Q: The target is a cupin type-2 domain-containing protein from the Terrabacteria group, and the sequence shown may be one domain of it.

Target sequence: MADQSLVMKITDVPMKEMANGKFRDVFQITDETFGPDTKISAGQVWLAPDNTEGHLDVHDQDEAFYIISGHAQYYSDGEFIDVEPGDTVYCPAGSKHTFYTSDETLHLFWLIAGQWTTELADIKEEVDKGWNVVDGTTGWHLG

Starting minibinder sequence, the first parent: MKPFLVVDKEEKLINVVLASPNATEEEILEKAKRIMEKNGEPFKPEDYAVMEPPDKRFVEILEER

Modelled complex:
Amino acid sequence: MADQSLVMKITDVPMKEMANGKFRDVFQITDETFGPDTKISAGQVWLAPDNTEGHLDVHDQDEAFYIISGHAQYYSDGEFIDVEPGDTVYCPAGSKHTFYTSDETLHLFWLIAGQWTTELADIKEEVDKGWNVVDGTTGWHLG
Amino acid sequence: MKPFLVVDKEEKLINVVLASPNATEEEILEKAKRIMEKNGEPFKPEDYAVMEPPDKRFVEILEER
Repeated sequence: MADQSLVMKITDVPMKEMANGKFRDVFQITDETFGPDTKISAGQVWLAPDNTEGHLDVHDQDEAFYIISGHAQYYSDGEFIDVEPGDTVYCPAGSKHTFYTSDETLHLFWLIAGQWTTELADIKEEVDKGWNVVDGTTGWHLG
Repeated sequence: MKPFLVVDKEEKLINVVLASPNATEEEILEKAKRIMEKNGEPFKPEDYAVMEPPDKRFVEILEER
């Protein structure tokens, strides 16, 4: 049983950028950070402006998003829905989904039921190209 | 904003462009051109077409990649 809640500071995890240069992530709650008994995975994403090629993601876990900053469109299973700061998005398991951006960086918190894995379907090809550890304070649109 | 698909002659998806609901095809292709050229890729507007909702092929093209 957990004896206390734990804090994962953003500065204690690497910021990783996907090979396409449009997506940065910090993985704050995972089996690597809090152990194999962790029942959720969570972190934060920054999605660059003009994300027009964003691969659809799909997985057999429910996912939630909270929009911290920026304006974008959430796509899920044929529907495009505007999102803005303060919105919460629910993505049921099996839904093909992504966010498309225009002129603003989208910053969000994400939470997935269960363990995050690189075997997720449509995004797997981009994830398999690897991640680069980056300095989140330089050369990029932080919103 | 309204989503538009920019597709090649084989209807392969090149970009999902967010633009004004009143944007013309020329404006959408010009935005796609700027995005592609910023990424180092040549873009001749005459090689592409724009598709918008509710075209029934819209979802099929977007999800097939």

Structures and outcomes alike are computed; no measured affinities support them. Trial 1 makes the replacements V16N + E63K, on the binder's strand 2 and helix 2. What happens?

A: The pair is predicted to impair binding, so the parent stays. In the parent, binder Val16 shares a backbone-to-backbone hydrogen bond with target Thr52 and rests against target Tyr100. Binder Glu63 lies along target Leu56 and Tyr75 and hydrogen-bonds to Tyr75, despite sitting near the like-charged target Asp77. The variant's own contacts can't be modelled reliably. One plausible reason is that polar asparagine suits the face of Tyr100 less well than valine, but the trial cannot separate the two replacements.

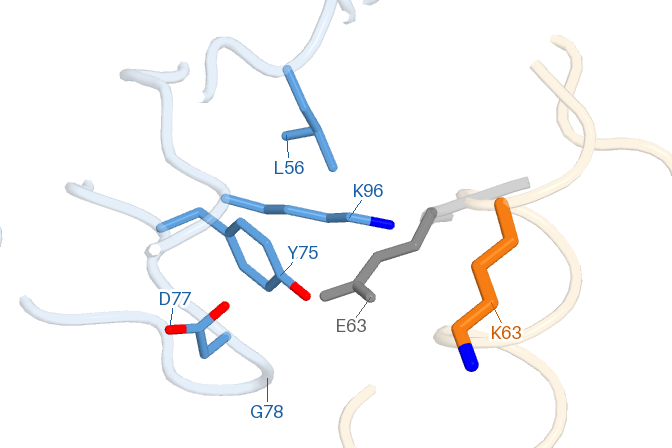
The E63K replacement laid onto the parent's pose, with the old side chain in gray, the new one in orange and target residues Leu56, Tyr75, Asp77, Gly78 and Lys96 in blue. Dashes in these pictures mark polar contacts in a single prediction; the discussion ignores those that don't recur across predictions.

Q: Trial 2 is a single replacement, P3A, on the binder's strand 1. Does the smaller residue serve as well?

A: No, P3A is predicted to impair binding, and the parent is kept. Binder Pro3 lies against target Phe80, a large aromatic side chain. No dependable pose exists for the alanine version, but alanine offers less nonpolar surface to Phe80, which probably contributes to the loss.

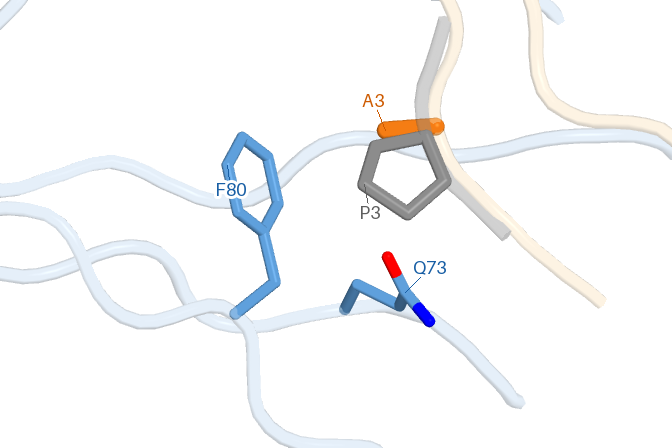
The P3A replacement laid onto the parent's pose, with target residues Gln73 and Phe80.

Q: Trial 3 combines M1W + E63Q, one at the binder's first residue and one on helix 2. How does the parent compare?

A: The parent remains ahead: this pair, too, is predicted to impair binding. Binder Met1 uses its backbone, not its side chain, to hydrogen-bond to target Gln73. Glu63 has the contacts with target Leu56 and Tyr75 described in trial 1. Glutamine removes the negative charge near target Asp77 and remains able to hydrogen-bond, so the old contacts don't explain the result. The new ones are too uncertain to help, and either replacement could be responsible.

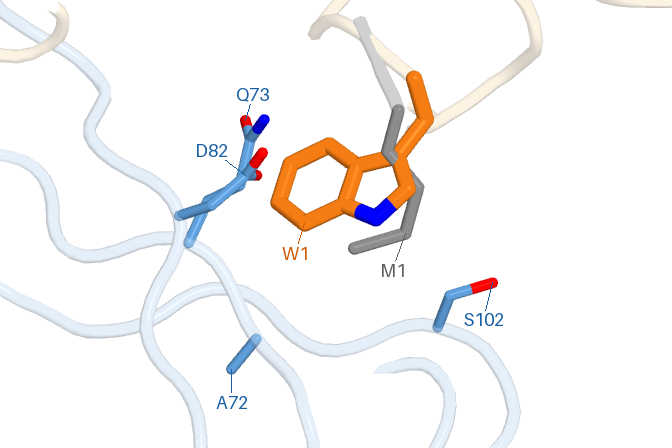
The M1W replacement laid onto the parent's pose, with target residues Ala72, Gln73, Asp82 and Ser102.

Q: Trial 4 is L62I, on helix 2 of the binder. Leucine and isoleucine have the same number of atoms. Does it matter which one is there?

A: It appears to. L62I is predicted to impair binding, and the parent is unchanged. Binder Leu62 sits among target Leu56, Tyr75 and Phe80, a largely nonpolar group. Isoleucine is equally nonpolar but branches differently, so the shape of the side chain may matter here as well as its greasiness. That stays an inference, since the variant's placement is unclear.

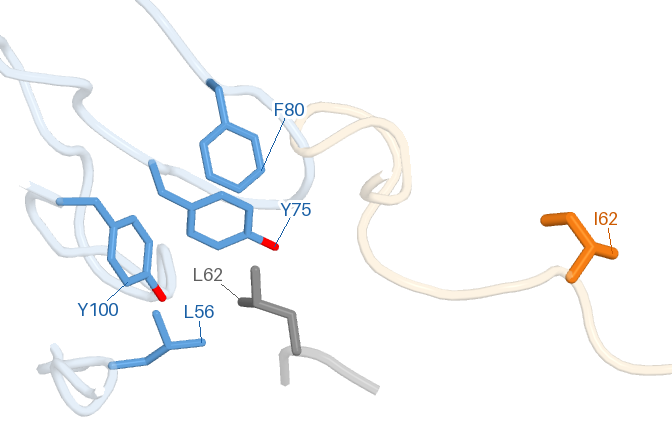
The L62I replacement laid onto the parent's pose, with target residues Leu56, Tyr75, Phe80 and Tyr100.

Q: Trial 5 brings N15Q + E63R, on strand 2 and helix 2. What is the effect of two longer side chains?

A: Binding is predicted to be impaired, and the parent carries on. Binder Asn15 touches target Thr52 and hydrogen-bonds to it, while Glu63 hydrogen-bonds to target Tyr75. Arginine brings a positive charge close to target Asp77, which might look attractive, yet the pair still does worse. Perhaps the added length is hard to accommodate. The model gives no trustworthy new contacts, and the two effects remain entangled.

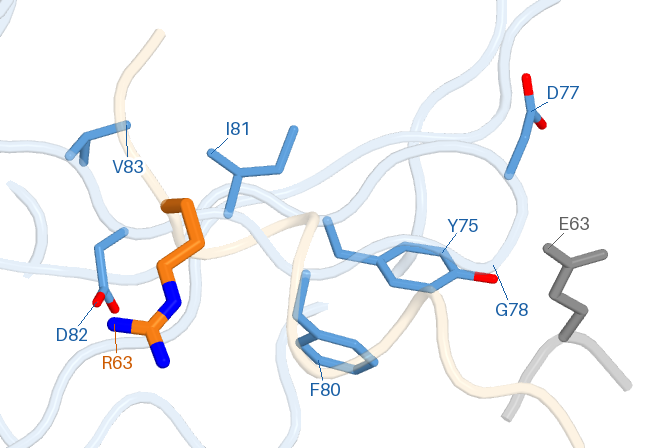
The E63R replacement laid onto the parent's pose, with target residues Tyr75, Asp77, Gly78, Phe80, Ile81, Asp82 and Val83.

Q: Trial 6 trims two valines, V16A + V59A, on strand 2 and helix 2. Is the smaller surface enough?

A: It is not: the double replacement is predicted to impair binding, leaving the parent in place. Binder Val16 rests against target Tyr100, and binder Val59 against target Gly78. Alanine keeps both positions nonpolar but covers less of the target, a likely cause of the drop. How much each position contributes is unknown, and the variant's pose is not settled enough to tell.

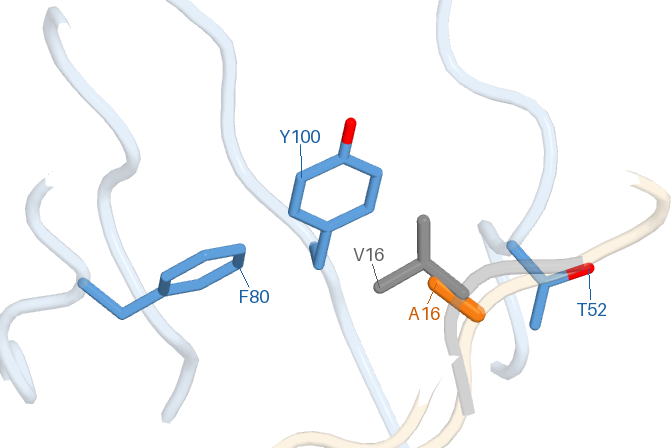
The V16A replacement laid onto the parent's pose, with target residues Thr52, Phe80 and Tyr100.

Q: Trial 7 makes L18A + L62Y, again on strand 2 and helix 2. One side chain shrinks and the other grows. What is the result?

A: A predicted impairment of binding, so the parent holds. Binder Leu18 covers target Gln73, Tyr100, Thr101 and Ser102, and Leu62 fills the space beside target Leu56, Tyr75 and Phe80. Alanine probably leaves part of the first area uncovered, while tyrosine adds bulk and a polar group to the second. With no reliable view of the new interface, the blame can't be divided.

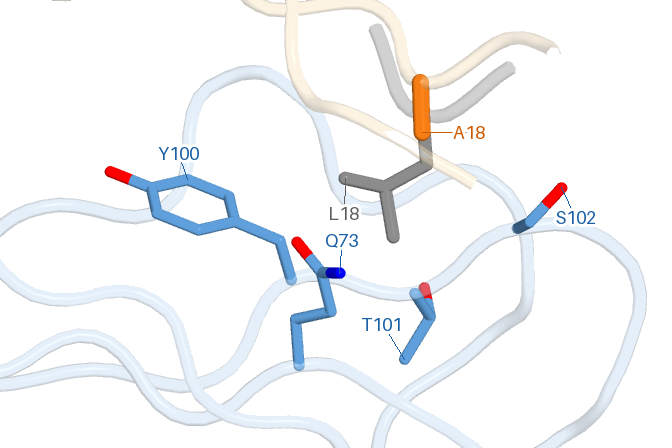
The L18A replacement laid onto the parent's pose, with target residues Gln73, Tyr100, Thr101 and Ser102.

Q: Trial 8 turns to a binder loop with P53K + P54S. What do these do?

A: Together they are predicted to improve binding, and both are carried into the new parent. Neither proline has a lasting contact with the target. Afterward, binder Lys53 lightly meets target Gly78, Glu79 and Phe80, while Ser54 still has no steady contact. Lysine's positive charge near negative Glu79 may help, but serine's share is untested.

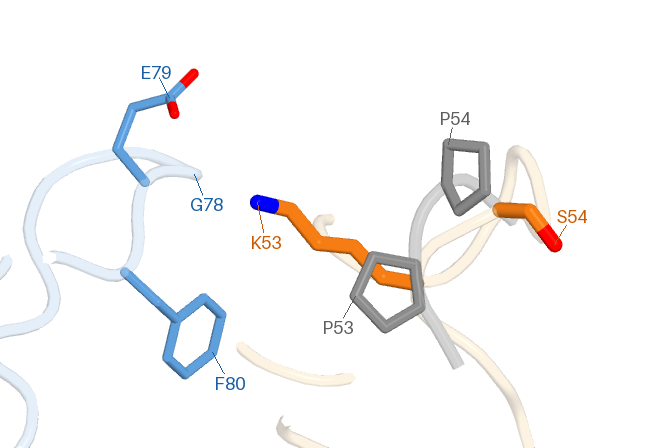
The P53K and P54S replacements, with target residues Gly78, Glu79 and Phe80.

Q: On that new parent, trial 9 makes L18K + R65I, on strand 2 and in the loop at the binder's far end. How does it fare?

A: Binding is predicted to be greatly impaired, so the parent with Lys53 and Ser54 stays. Binder Leu18 still covers target Gln73, Tyr100, Thr101 and Ser102. Arg65 has only a slight contact with target Asp122 in this parent. Putting a charged lysine where a nonpolar side chain lay against Tyr100 is a reasonable suspect, though R65I can't be cleared, and the variant's contacts are not predicted with confidence.

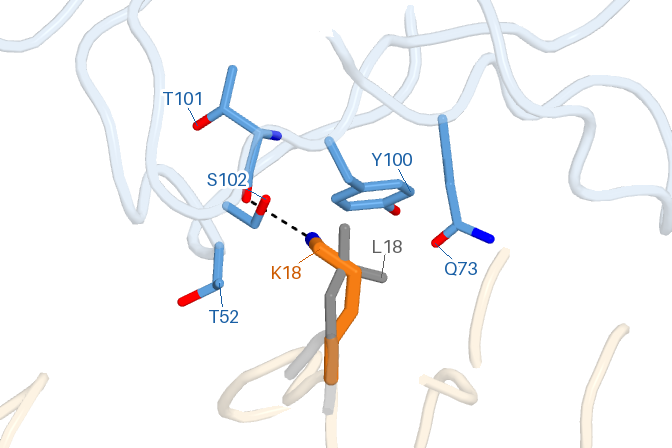
The L18K replacement, with target residues Thr52, Gln73, Tyr100, Thr101 and Ser102.

Q: Trial 10 is N15G, on strand 2, which removes the side chain altogether. Does losing it cost anything?

A: Apparently not: N15G is predicted to improve binding and joins the parent. Binder Asn15 gives up its hydrogen bond to target Thr52, and Gly15 only grazes that residue. Elsewhere, binder Ile35 comes to rest against Thr52, and binder Asn39 hydrogen-bonds to target Lys22. Removing the side chain may make room for Ile35's nonpolar contact, which would offset the lost bond.

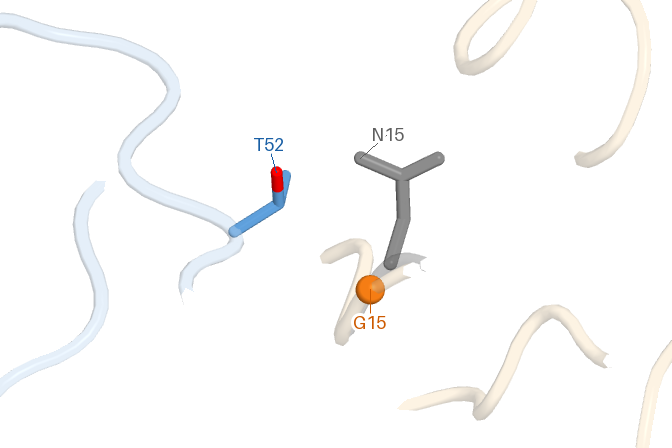
The N15G replacement, with target residue Thr52.

Q: Trial 11 pairs F58L + E63W, both on helix 2. Can the aromatic group move from one position to the other?

A: The prediction is a large impairment of binding, and the parent is retained. Binder Phe58 lies against target Phe80. Glu63 now has a salt bridge with target Lys96 as well as its contacts with target Leu56 and Tyr75. Tryptophan has no charge with which to keep that salt bridge, a likely part of the cost. Leucine also gives up an aromatic ring beside Phe80, so neither replacement can be singled out, and the new pose is unclear.

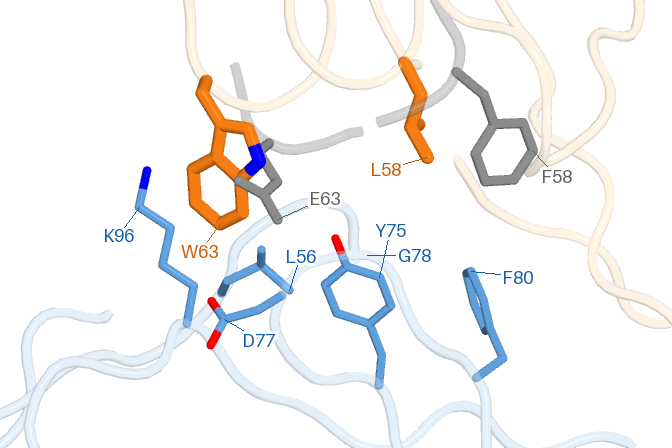
The E63W and F58L replacements laid onto the parent's pose, with target residues Leu56, Tyr75, Asp77, Gly78, Phe80 and Lys96.

Q: Trial 12 makes K53H + L62E, in the loop and on helix 2. What follows?

A: Another large predicted impairment of binding, with no change of parent. Binder Lys53 has only light contact with target Gly78, Glu79 and Phe80, whereas Leu62 is surrounded by Leu56, Tyr75 and Phe80 of the target. A negative charge in that nonpolar setting is the more obvious problem, though the pairing leaves this unproven and the model offers no firm new contacts.

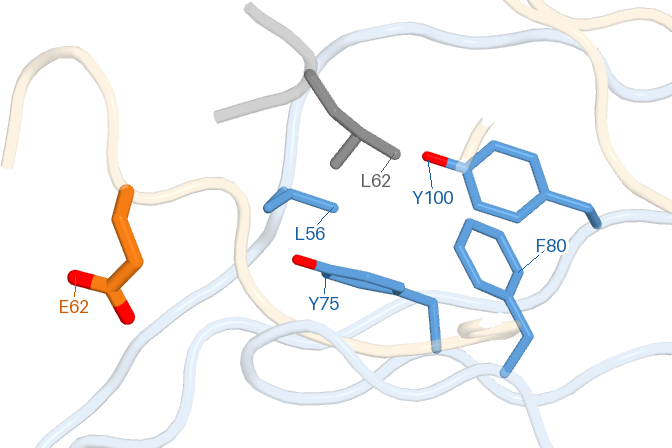
The L62E replacement laid onto the parent's pose, with target residues Leu56, Tyr75, Phe80 and Tyr100.

Q: Trial 13 is E41K, a reversal of charge in a binder loop. Does it change much?

A: Hardly anything: predicted binding is about the same, and the parent is not replaced. Binder Glu41 has no steady contact with the target, while Lys41 forms a salt bridge with target Glu53. Water competes for charged groups at a surface, which may be why the new bridge brings no clear gain.

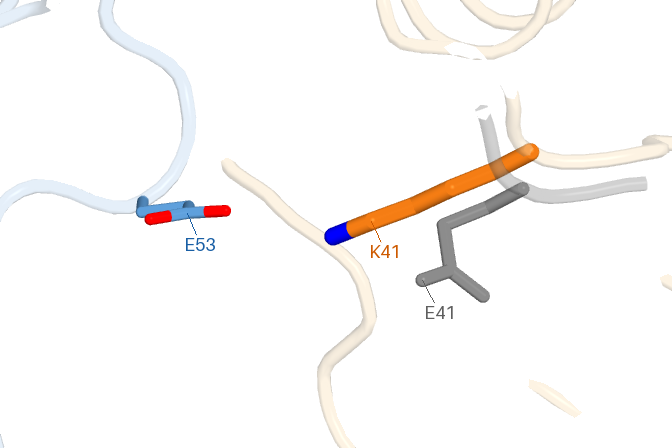
The E41K replacement, with target residue Glu53.

Q: Trial 14 is V16L, on strand 2, a slightly larger nonpolar side chain. Better, worse or neither?

A: Neither, since predicted binding is essentially level with the parent, which stays. Leu16 keeps the backbone-to-backbone hydrogen bond with target Thr52 and the contact with Tyr100, and adds one with target Phe80. Binder Met1 also gains contact with target Ser102, but Asn39 loses its hydrogen bond to target Lys22. These gains and losses may roughly cancel.

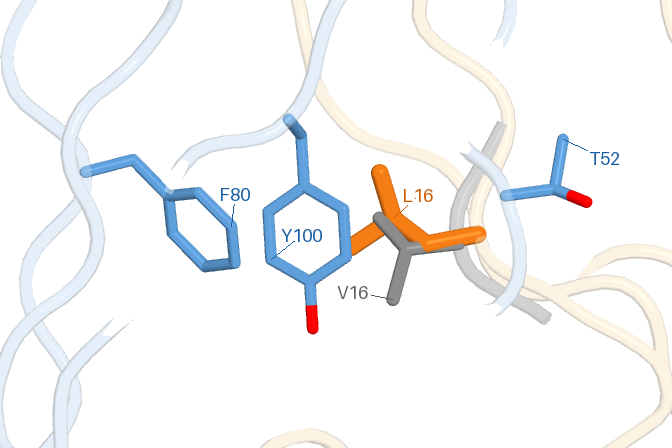
The V16L replacement, with target residues Thr52, Phe80 and Tyr100.

Q: Trial 15 makes P3V + V16L, so V16L appears again, now with a change on strand 1. What does the pair do?

A: It is predicted to impair binding severely, and the parent goes on unchanged. Val3 still lies against target Phe80, and Leu16 still meets Thr52 and Tyr100. However, binder Leu18 loses its contact with target Gln73, and Glu63 its contact along target Tyr75. Because V16L alone is nearly neutral, the harm points to P3V or to the combination. The modest contact losses don't fully explain so large a drop.

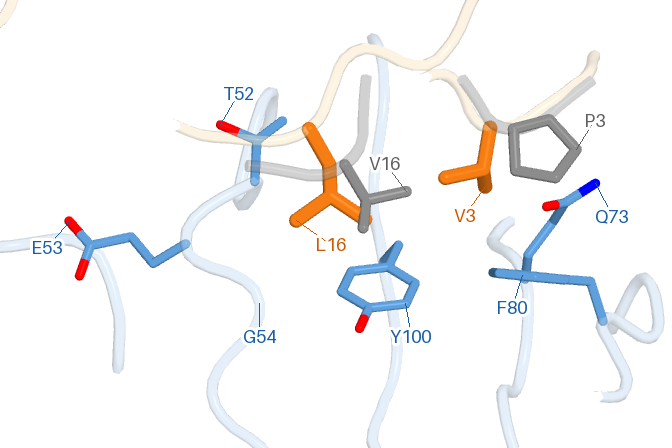
The V16L and P3V replacements, with target residues Thr52, Glu53, Gly54, Gln73, Phe80 and Tyr100.

Q: Trial 16 makes K31R + N39A, both on helix 1. Where does that leave binding?

A: About where it was, by prediction, so the parent is kept. Binder Lys31 hydrogen-bonds to target Ser102, whereas Arg31 forms a salt bridge with target Asp50. Ala39 can't make Asn39's hydrogen bond to target Lys22, and Ile35 loses its contact with Thr52. The new salt bridge may compensate for those losses.

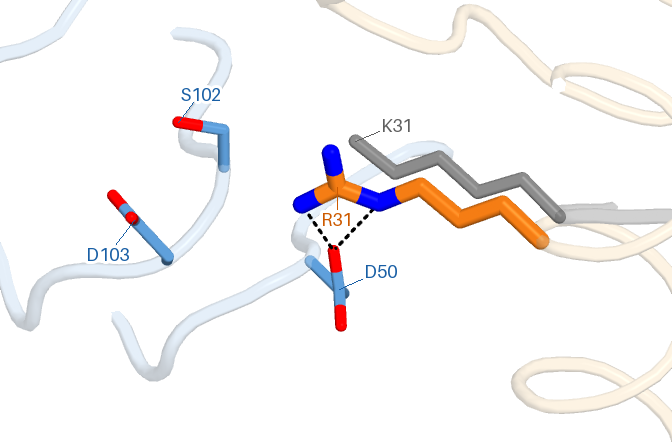
The K31R replacement, with target residues Asp50, Ser102 and Asp103.

Q: Trial 17 is L13F, in the loop before strand 2. What does an aromatic ring do there?

A: L13F is predicted to improve binding and becomes part of the parent. Binder Leu13 only brushes target Gly54, while Phe13 lies against target Glu53. The side chain of binder Arg65 also hydrogen-bonds to the backbone of Glu53 and Gly54, though Asn39 loses its bond to Lys22. The larger side chain probably covers more of this target loop.

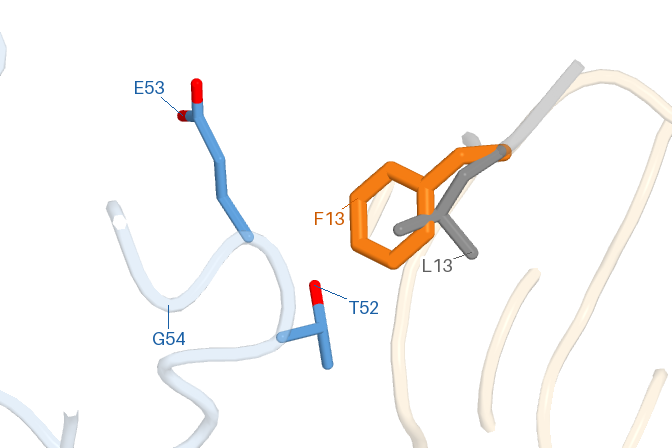
The L13F replacement, with target residues Thr52, Glu53 and Gly54.

Q: Trial 18 is L18H, a single replacement on strand 2. Can histidine stand in for leucine?

A: Poorly: L18H is predicted to impair binding by a wide margin, and the parent stands. His18 gains a hydrogen bond to target Gln73 and keeps contact with Gln73 and Tyr100, but no longer covers Thr101 and Ser102. Binder Met1 loses its backbone hydrogen bond to Gln73, although Arg65 gains contact with target Leu56. The more polar ring seems a poor substitute for leucine's nonpolar cover.

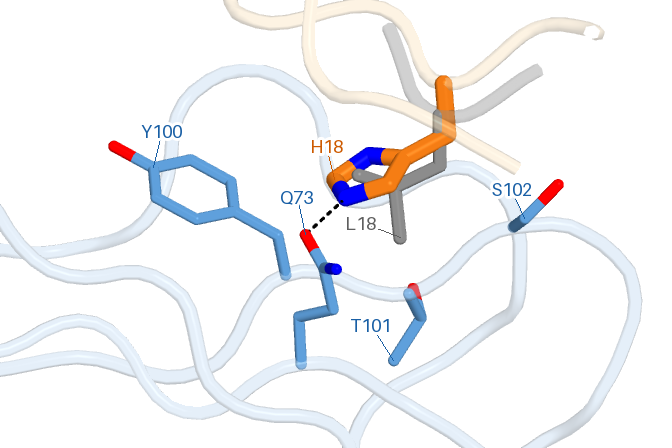
The L18H replacement, with target residues Gln73, Tyr100, Thr101 and Ser102.

Q: Which design is best overall, and how far is it from the start?

A: The parent after trial 17 is the best, carrying L13F + N15G + P53K + P54S. Its binding is predicted to be far better than the starting design's. In its modelled interface, binder Lys53 hydrogen-bonds to the backbone of target Gly78 and rests against Phe80.

Final sequence: MKPFLVVDKEEKFIGVVLASPNATEEEILEKAKRIMEKNGEPFKPEDYAVMEKSDKRFVEILEER

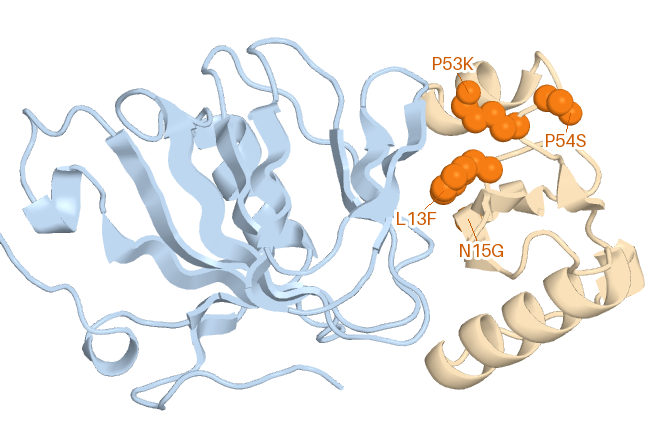
The whole final complex, with the target in pale blue, the binder in pale orange and the side chains that differ from the start as orange spheres.

Q: What, then, does this target want from a binder?

A: The predictions favor a nonpolar core with well-placed polar contacts around it. Leucine is preferred at 18, over target Gln73, Tyr100, Thr101 and Ser102; histidine alone is costly there, and alanine and lysine fail in pairs. Leucine is also preferred at 62, among Leu56, Tyr75 and Phe80: even isoleucine does worse, and tyrosine and glutamate fare badly in pairs.

Proline suits position 3, beside Phe80. Alanine is worse, and valine is doubtful because it was tried only with V16L. Position 16 accepts valine or leucine, while asparagine and alanine appear only in losing pairs. Phe58 and Val59 are also best kept, though neither was tested alone.

Glu63 is worth keeping for its contacts with Tyr75 and Lys96. Lysine, glutamine, arginine and tryptophan all accompany losses there, but always beside another change. Near target Thr52, glycine at 15 is favored over asparagine. Phenylalanine at 13 suits the Glu53 loop, where Arg65 can also reach the backbone. Lys53 with Ser54 is favored as a pair.

Positions 31, 39 and 41 look more forgiving, and new salt bridges there bring no clear predicted gain. The main things to avoid are polar or charged side chains in the nonpolar core, and counting contacts as if each were worth the same.